Researcher: Which surface of the Phage PVL protein does this 93-residue minibinder cover?

The target sequence is: MKIKVKTRMTFSELLQWAKENNVKSKTFSSSKFVNVHFDENGRVNCTNVGFFDIFIVWKEEEITKDTRLDLIVRFIGRINNDSLYTINHMSINEHLSRFAETLTTHFYVENEDRELILIWKDGELVE

The starting binder is: MVEVELELPGGKSAKAEMEGDEIVIYLRKVKDPKTVRDIVEKLFRAVANSESVEVEMTELSGNNAVVTVRNVKISEKQLEQAMLELSFYVFNQ

Modeller: It covers a hydrophobic strand surface around target Phe75 and Leu84, the loop carrying Arg78 and Ile79, and the stretch from Ser97 to Leu103. The binder's second helix supplies most contacts, helped by its first helix and first strand. Structures and outcomes here are computed rather than measured, with each edit's effect inferred from how a model rates the predicted interface.

Researcher: What happens with p.Lys77Arg and p.Glu85Ser, both in the second helix?

Modeller: This candidate is a far poorer predicted binder than the start, which remains the running best. Binder Lys77 hydrogen-bonds to the backbone of target Ser97, and binder Glu85 to the backbone of target Arg78 and Ile79. Serine may be too short to reach that loop, but the candidate has no reliable modelled arrangement, and the edits cannot be separated.

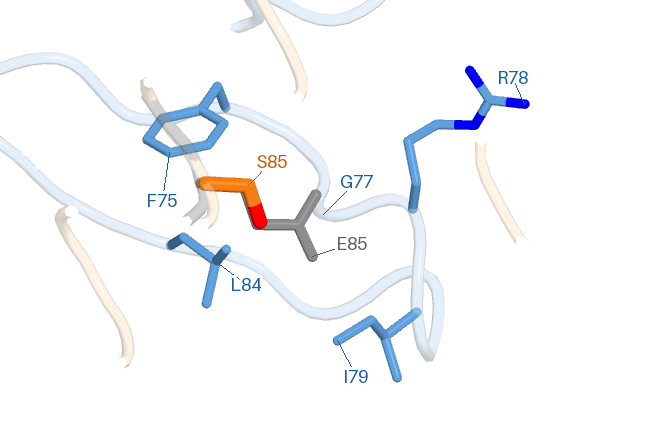
The p.Glu85Ser edit is laid onto the starting pose, with the old side chain gray, the new one orange and target Phe75, Gly77, Arg78, Ile79 and Leu84 blue. Here and below, any dashes link polar atoms that lie close in one sampled model; some don't hold up in repeat predictions, and the text doesn't count them.

Researcher: And p.Glu80Asp, in the same helix?

Modeller: Predicted affinity is essentially unchanged, so the start stays. Either acid forms a salt bridge with target Arg98 and rests against target Phe99, suggesting that a shorter side chain serves when the charge is preserved.

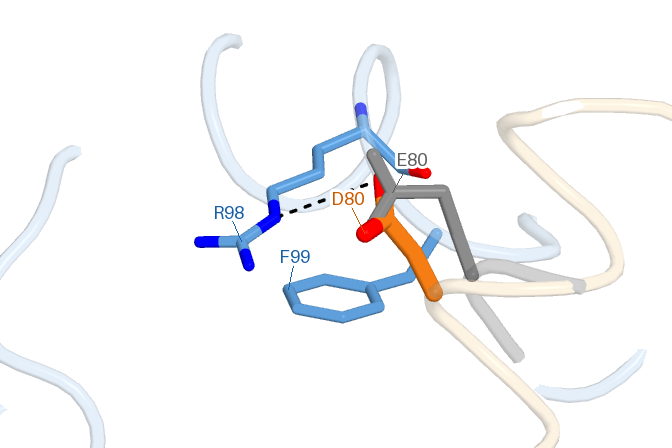
The p.Glu80Asp edit is shown with target Arg98 and Phe99.

Researcher: What about p.Arg28Lys in the third strand with p.Gln81Ala in the second helix?

Modeller: Predicted affinity increases greatly, making this the running best. Binder position 28 has no lasting target contact with either residue. Binder Gln81 touches target Ala100 and Leu103 and hydrogen-bonds to the former's backbone, whereas alanine lies against target Glu101 and Thr102. Those two also gain contacts with binder Lys77 and Leu84, respectively. A smaller side chain may let the helix settle against this loop, though neither edit is tested alone.

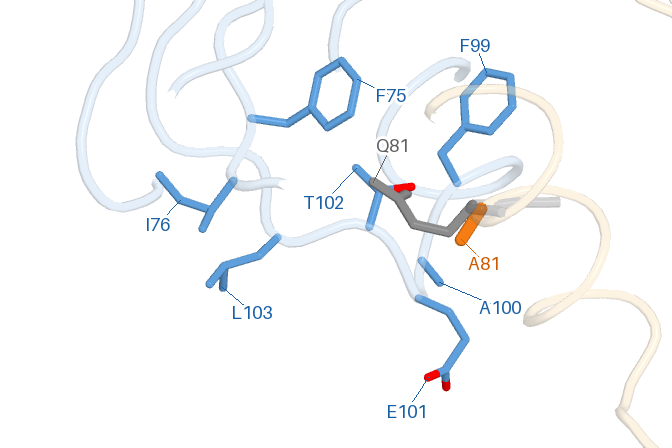
The p.Gln81Ala edit appears beside target Phe75, Ile76 and Phe99 through Leu103.

Researcher: With those carried forward, how do p.Leu6Val in the first strand and p.Glu80Arg fare?

Modeller: They are predicted to destabilize the complex severely and are dropped. Binder Leu6 touches target Phe99, while the shorter valine has no steady contact. The new arginine replaces the salt bridge to target Arg98 with a like charge close by, and binder Lys77 loses its bond to target Ser97. Repulsion and lost packing could both contribute.

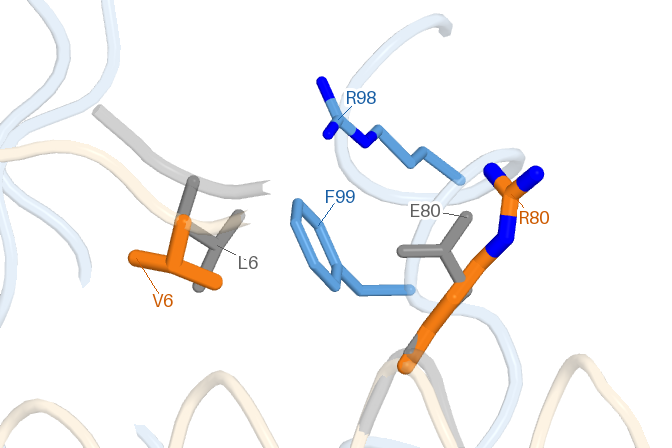
The p.Glu80Arg and p.Leu6Val edits are drawn with target Arg98 and Phe99.

Researcher: What does p.Glu85His do alone?

Modeller: The candidate is predicted to bind worse, so glutamate stays. Histidine keeps a hydrogen bond to the backbone of target Arg78 but trades that of Ile79 for Ile76. Binder Leu43 also loses touch with target Ile79. New contacts, including a hydrogen bond from binder Tyr89 to target Asp82, apparently fail to offset the looser hold on that part of the loop.

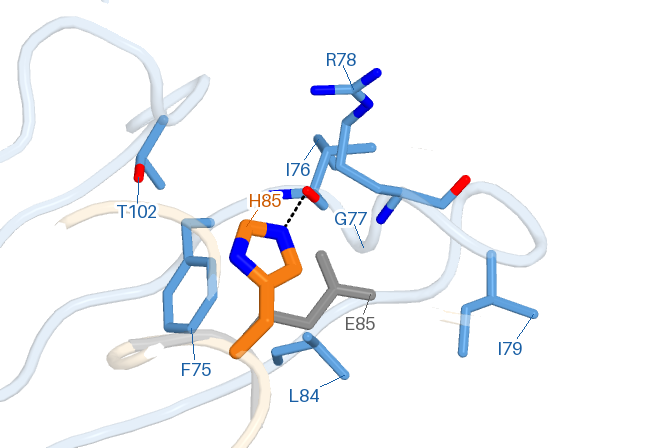
The p.Glu85His edit is shown among target Phe75 through Ile79, Leu84 and Thr102.

Researcher: How about p.Leu84Ile with p.Tyr89Met, both in the second helix?

Modeller: Predicted affinity decreases sharply, and neither is kept. Binder Leu84 nestles among target Phe75, Thr86, Phe99 and Thr102, while binder Tyr89 covers target Ile79 and Leu84. Branching nearer the backbone or losing the aromatic ring could spoil that fit, but the prediction cannot place this candidate with confidence.

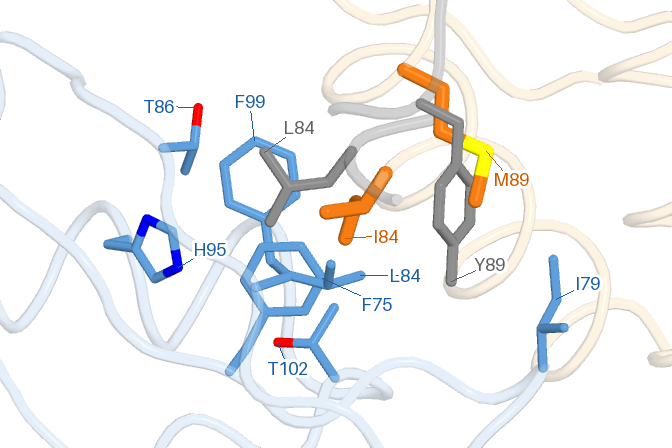
The p.Leu84Ile and p.Tyr89Met edits appear with target Phe75, Ile79, Leu84, Thr86, Phe99 and Thr102.

Researcher: And p.Leu43Ile, in the first helix?

Modeller: It is about as good a predicted binder as the running best, which keeps leucine. Both isomers touch target Ile79, so this hydrophobic contact seems to accept either shape.

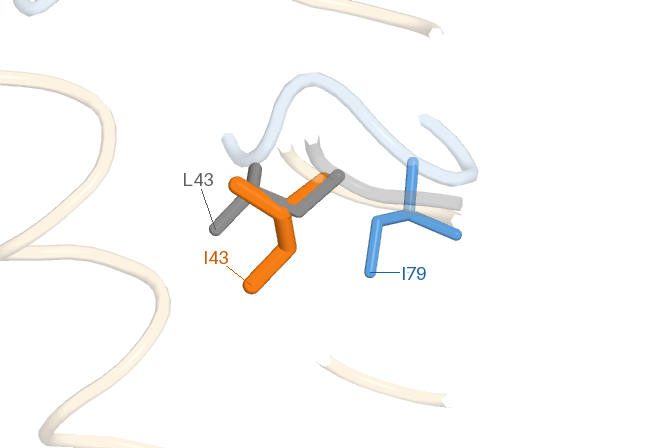
The p.Leu43Ile edit is drawn beside target Ile79.

Researcher: What follows from p.Glu85Leu and p.Phe88Leu, a helical turn apart?

Modeller: The pair is predicted to bind much worse and is set aside. Leucine cannot make the side-chain hydrogen bonds that binder Glu85 offers the target loop, and replacing binder Phe88 removes a ring lying against target Leu84. With no dependable bound structure, each edit's share is uncertain.

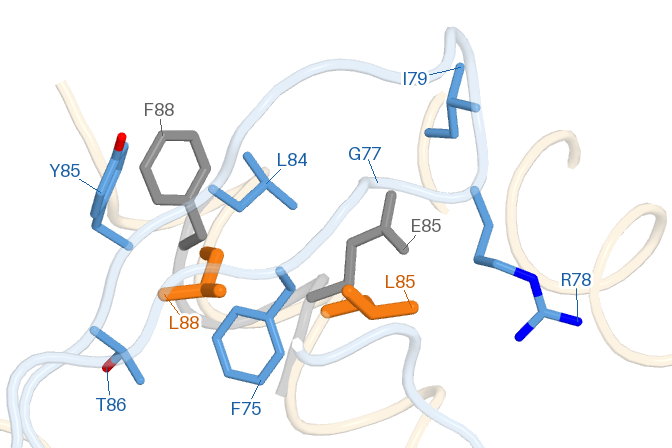
The p.Glu85Leu and p.Phe88Leu edits are shown with target Phe75, Gly77 through Ile79 and Leu84 through Thr86.

Researcher: What about p.Lys77Thr together with p.Ala81Ile?

Modeller: There is a large decrease in predicted affinity, so the running best stands. Binder Lys77 reaches target Ser97 and Glu101, and binder Ala81 sits against target Glu101 and Thr102. Isoleucine might crowd that loop, and both replacements are beta-branched, which helices generally disfavor. These remain guesses, since this candidate's placement is unresolved.

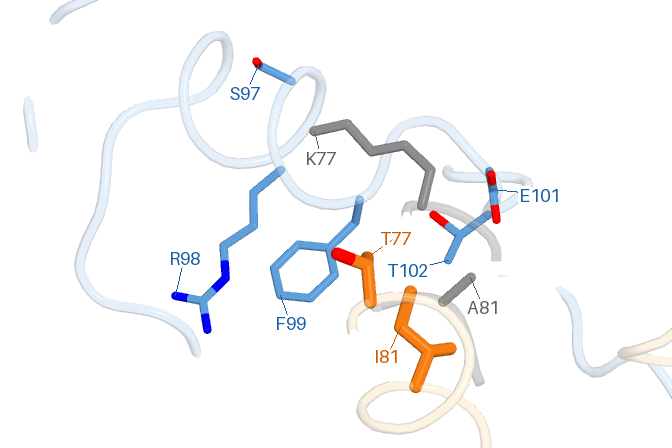
The p.Ala81Ile and p.Lys77Thr edits appear beside target Ser97, Arg98, Phe99, Glu101 and Thr102.

Researcher: How does p.Val4Ile, in the first strand, fare with p.Glu80Lys?

Modeller: That makes a poorer predicted binder, and it is not retained. Binder position 4 only grazes target Arg98 either way. The new lysine still lies against target Arg98 and Phe99, but the salt bridge disappears, as does the bond from binder Lys77 to target Ser97. This fits a preference for an acid at binder position 80, although both positive replacements come with another edit.

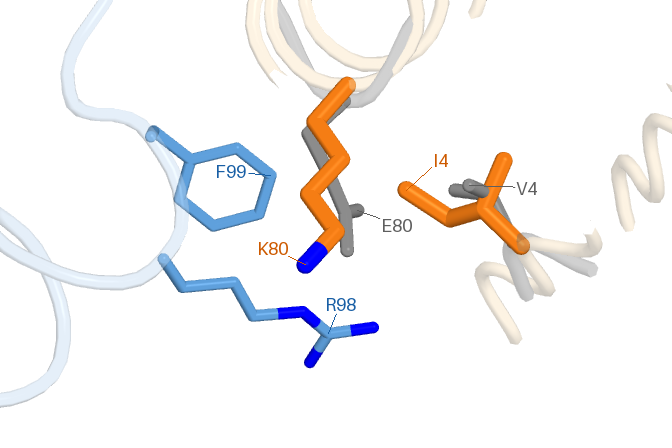
The p.Glu80Lys and p.Val4Ile edits are drawn with target Arg98 and Phe99.

Researcher: And p.Glu80Pro with p.Tyr89Phe?

Modeller: Together they are predicted to destabilize the complex greatly, so both are dropped. Phenylalanine preserves tyrosine's contacts with target Ile79 and Leu84. Proline touches target Phe99 but loses Arg98, and the bond from binder Lys77 to target Ser97 goes again. The missing salt bridge and proline's tendency to distort helices are plausible causes, though losing tyrosine's hydroxyl may also matter.

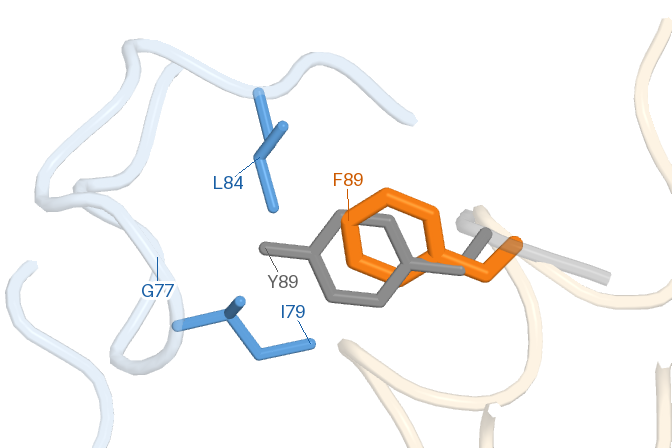
The p.Tyr89Phe edit is shown beside target Gly77, Ile79 and Leu84.

Researcher: What does p.Phe88Val do alone?

Modeller: It is predicted to bind better and becomes the running best. Phenylalanine touches target Leu84, while valine touches both that residue and target Phe75, although binder Leu84 loses contact with target Thr102. The compact hydrophobic side chain may sit more snugly on the target's strands, despite its beta branch.

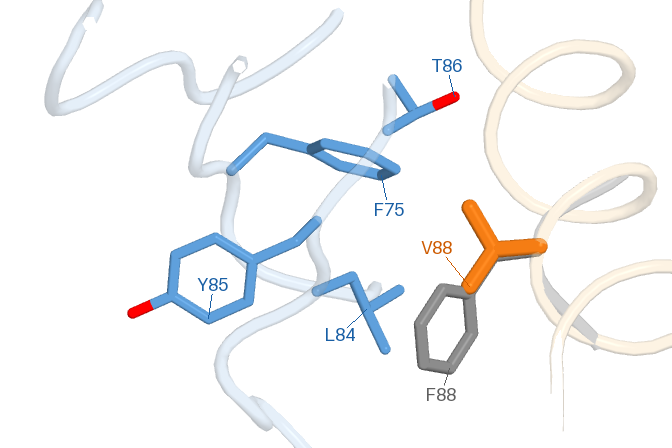
The p.Phe88Val edit appears with target Phe75, Leu84, Tyr85 and Thr86.

Researcher: On that background, what about the helix neighbors p.Lys77Glu and p.Gln78Lys?

Modeller: Predicted affinity holds about level, and neither is adopted. Binder position 77 loses its hydrogen bond to target Ser97 but still touches target Glu101. Binder Lys78 rests against that acid, which glutamine only brushes, and binder Val47 gains contact with target Arg78. Either the lost bond is dispensable or the gains compensate.

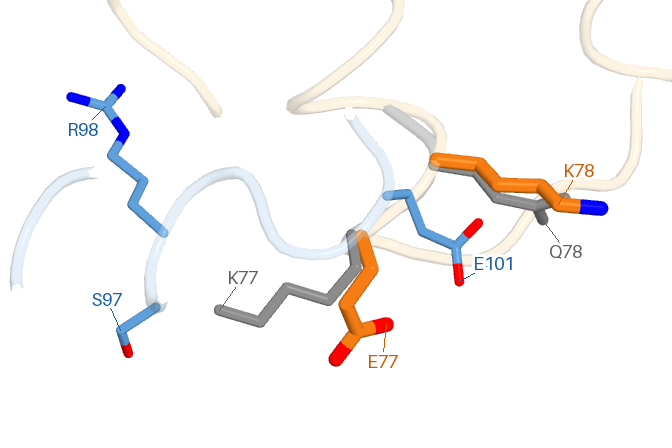
The p.Lys77Glu and p.Gln78Lys edits are drawn with target Ser97, Arg98 and Glu101.

Researcher: How does p.Ala81Ser compare?

Modeller: It is predicted to bind about equally well, so alanine stays. Serine adds hydrogen bonds to target Arg78, Thr102 and the backbone of Glu101, while binder Lys77 loses contact with that glutamate. The new bonds may merely repay the cost of taking a hydroxyl out of water.

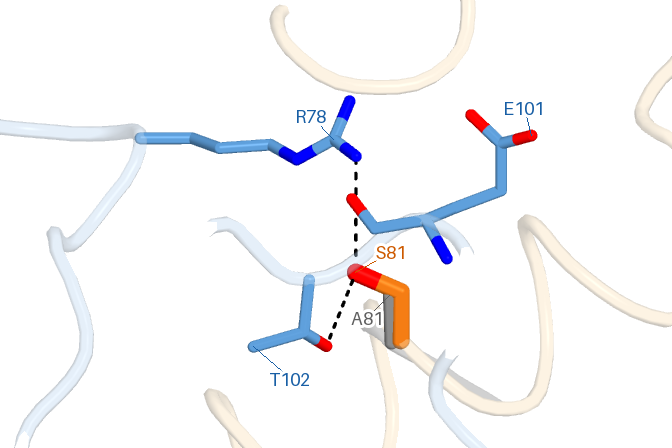
The p.Ala81Ser edit is shown with target Arg78, Glu101 and Thr102.

Researcher: What happens with p.Glu85Ile?

Modeller: Predicted affinity decreases, and glutamate is retained. Isoleucine still touches target Phe75, Arg78 and Leu84 but loses Gly77 and the hydrogen bonds to the loop backbone. Binder Leu84 also loses target Thr86. As with histidine, binder Tyr89 gains a bond to target Asp82 without rescuing the candidate. The loop's backbone amides probably suit a carboxylate better than either replacement.

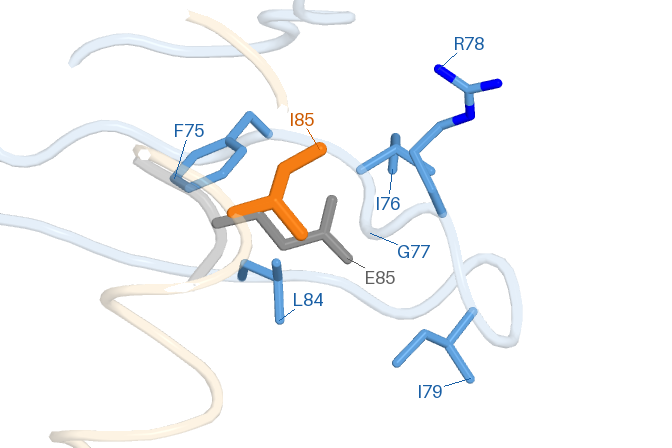
The p.Glu85Ile edit appears among target Phe75 through Ile79 and Leu84.

Researcher: And p.Gln78Glu?

Modeller: The complex is predicted to be about as stable as before, leaving the running best in place. Both side chains only skim target Glu101, which may be why the added negative charge matters little.

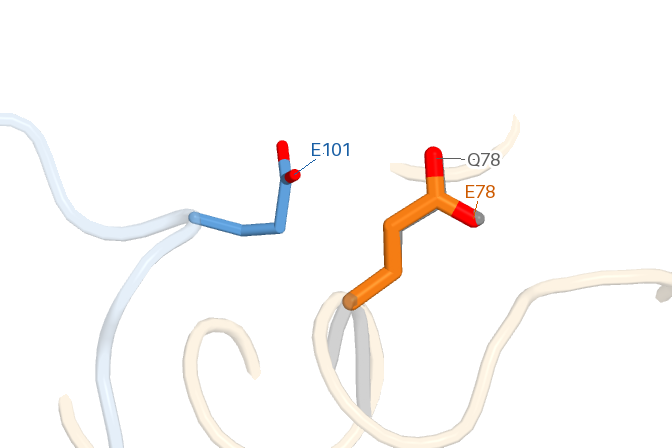
The p.Gln78Glu edit is drawn beside target Glu101.

Researcher: Which candidate ranks best overall?

Modeller: The one carrying p.Arg28Lys, p.Gln81Ala and p.Phe88Val. It is a far better predicted binder than the start, with a confidently modelled interface.

Its sequence is: MVEVELELPGGKSAKAEMEGDEIVIYLKKVKDPKTVRDIVEKLFRAVANSESVEVEMTELSGNNAVVTVRNVKISEKQLEAAMLELSVYVFNQ

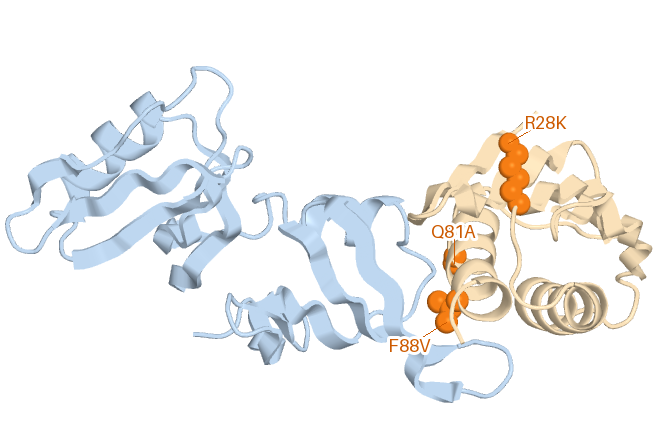
The whole final complex shows the target in pale blue and the binder in pale orange, with side chains that differ from the start as orange spheres.

Researcher: What does this target want from a binder?

Modeller: The predictions favor a helix with acids flanking a hydrophobic face. Binder Glu85 hydrogen-bonds to the backbone of target Arg78 and Ile79, while glutamate or aspartate at binder position 80 pairs with target Arg98. A small residue, alanine or serine, suits binder position 81 against target Glu101 and Thr102.

For packing, they favor binder Leu84 and a compact Val88 against target Phe75. The best candidate also keeps binder Leu6 on target Phe99, and binder Tyr89 and Leu43 on target Ile79, with isoleucine an acceptable substitute at 43. Binder position 78 appears tolerant of charge.

They disfavor histidine or a hydrophobic replacement for binder Glu85. Less certainly, because the evidence comes from paired edits, they argue against a positive charge or proline at binder position 80, bulk at 81, and changing binder Leu84 and Tyr89 together.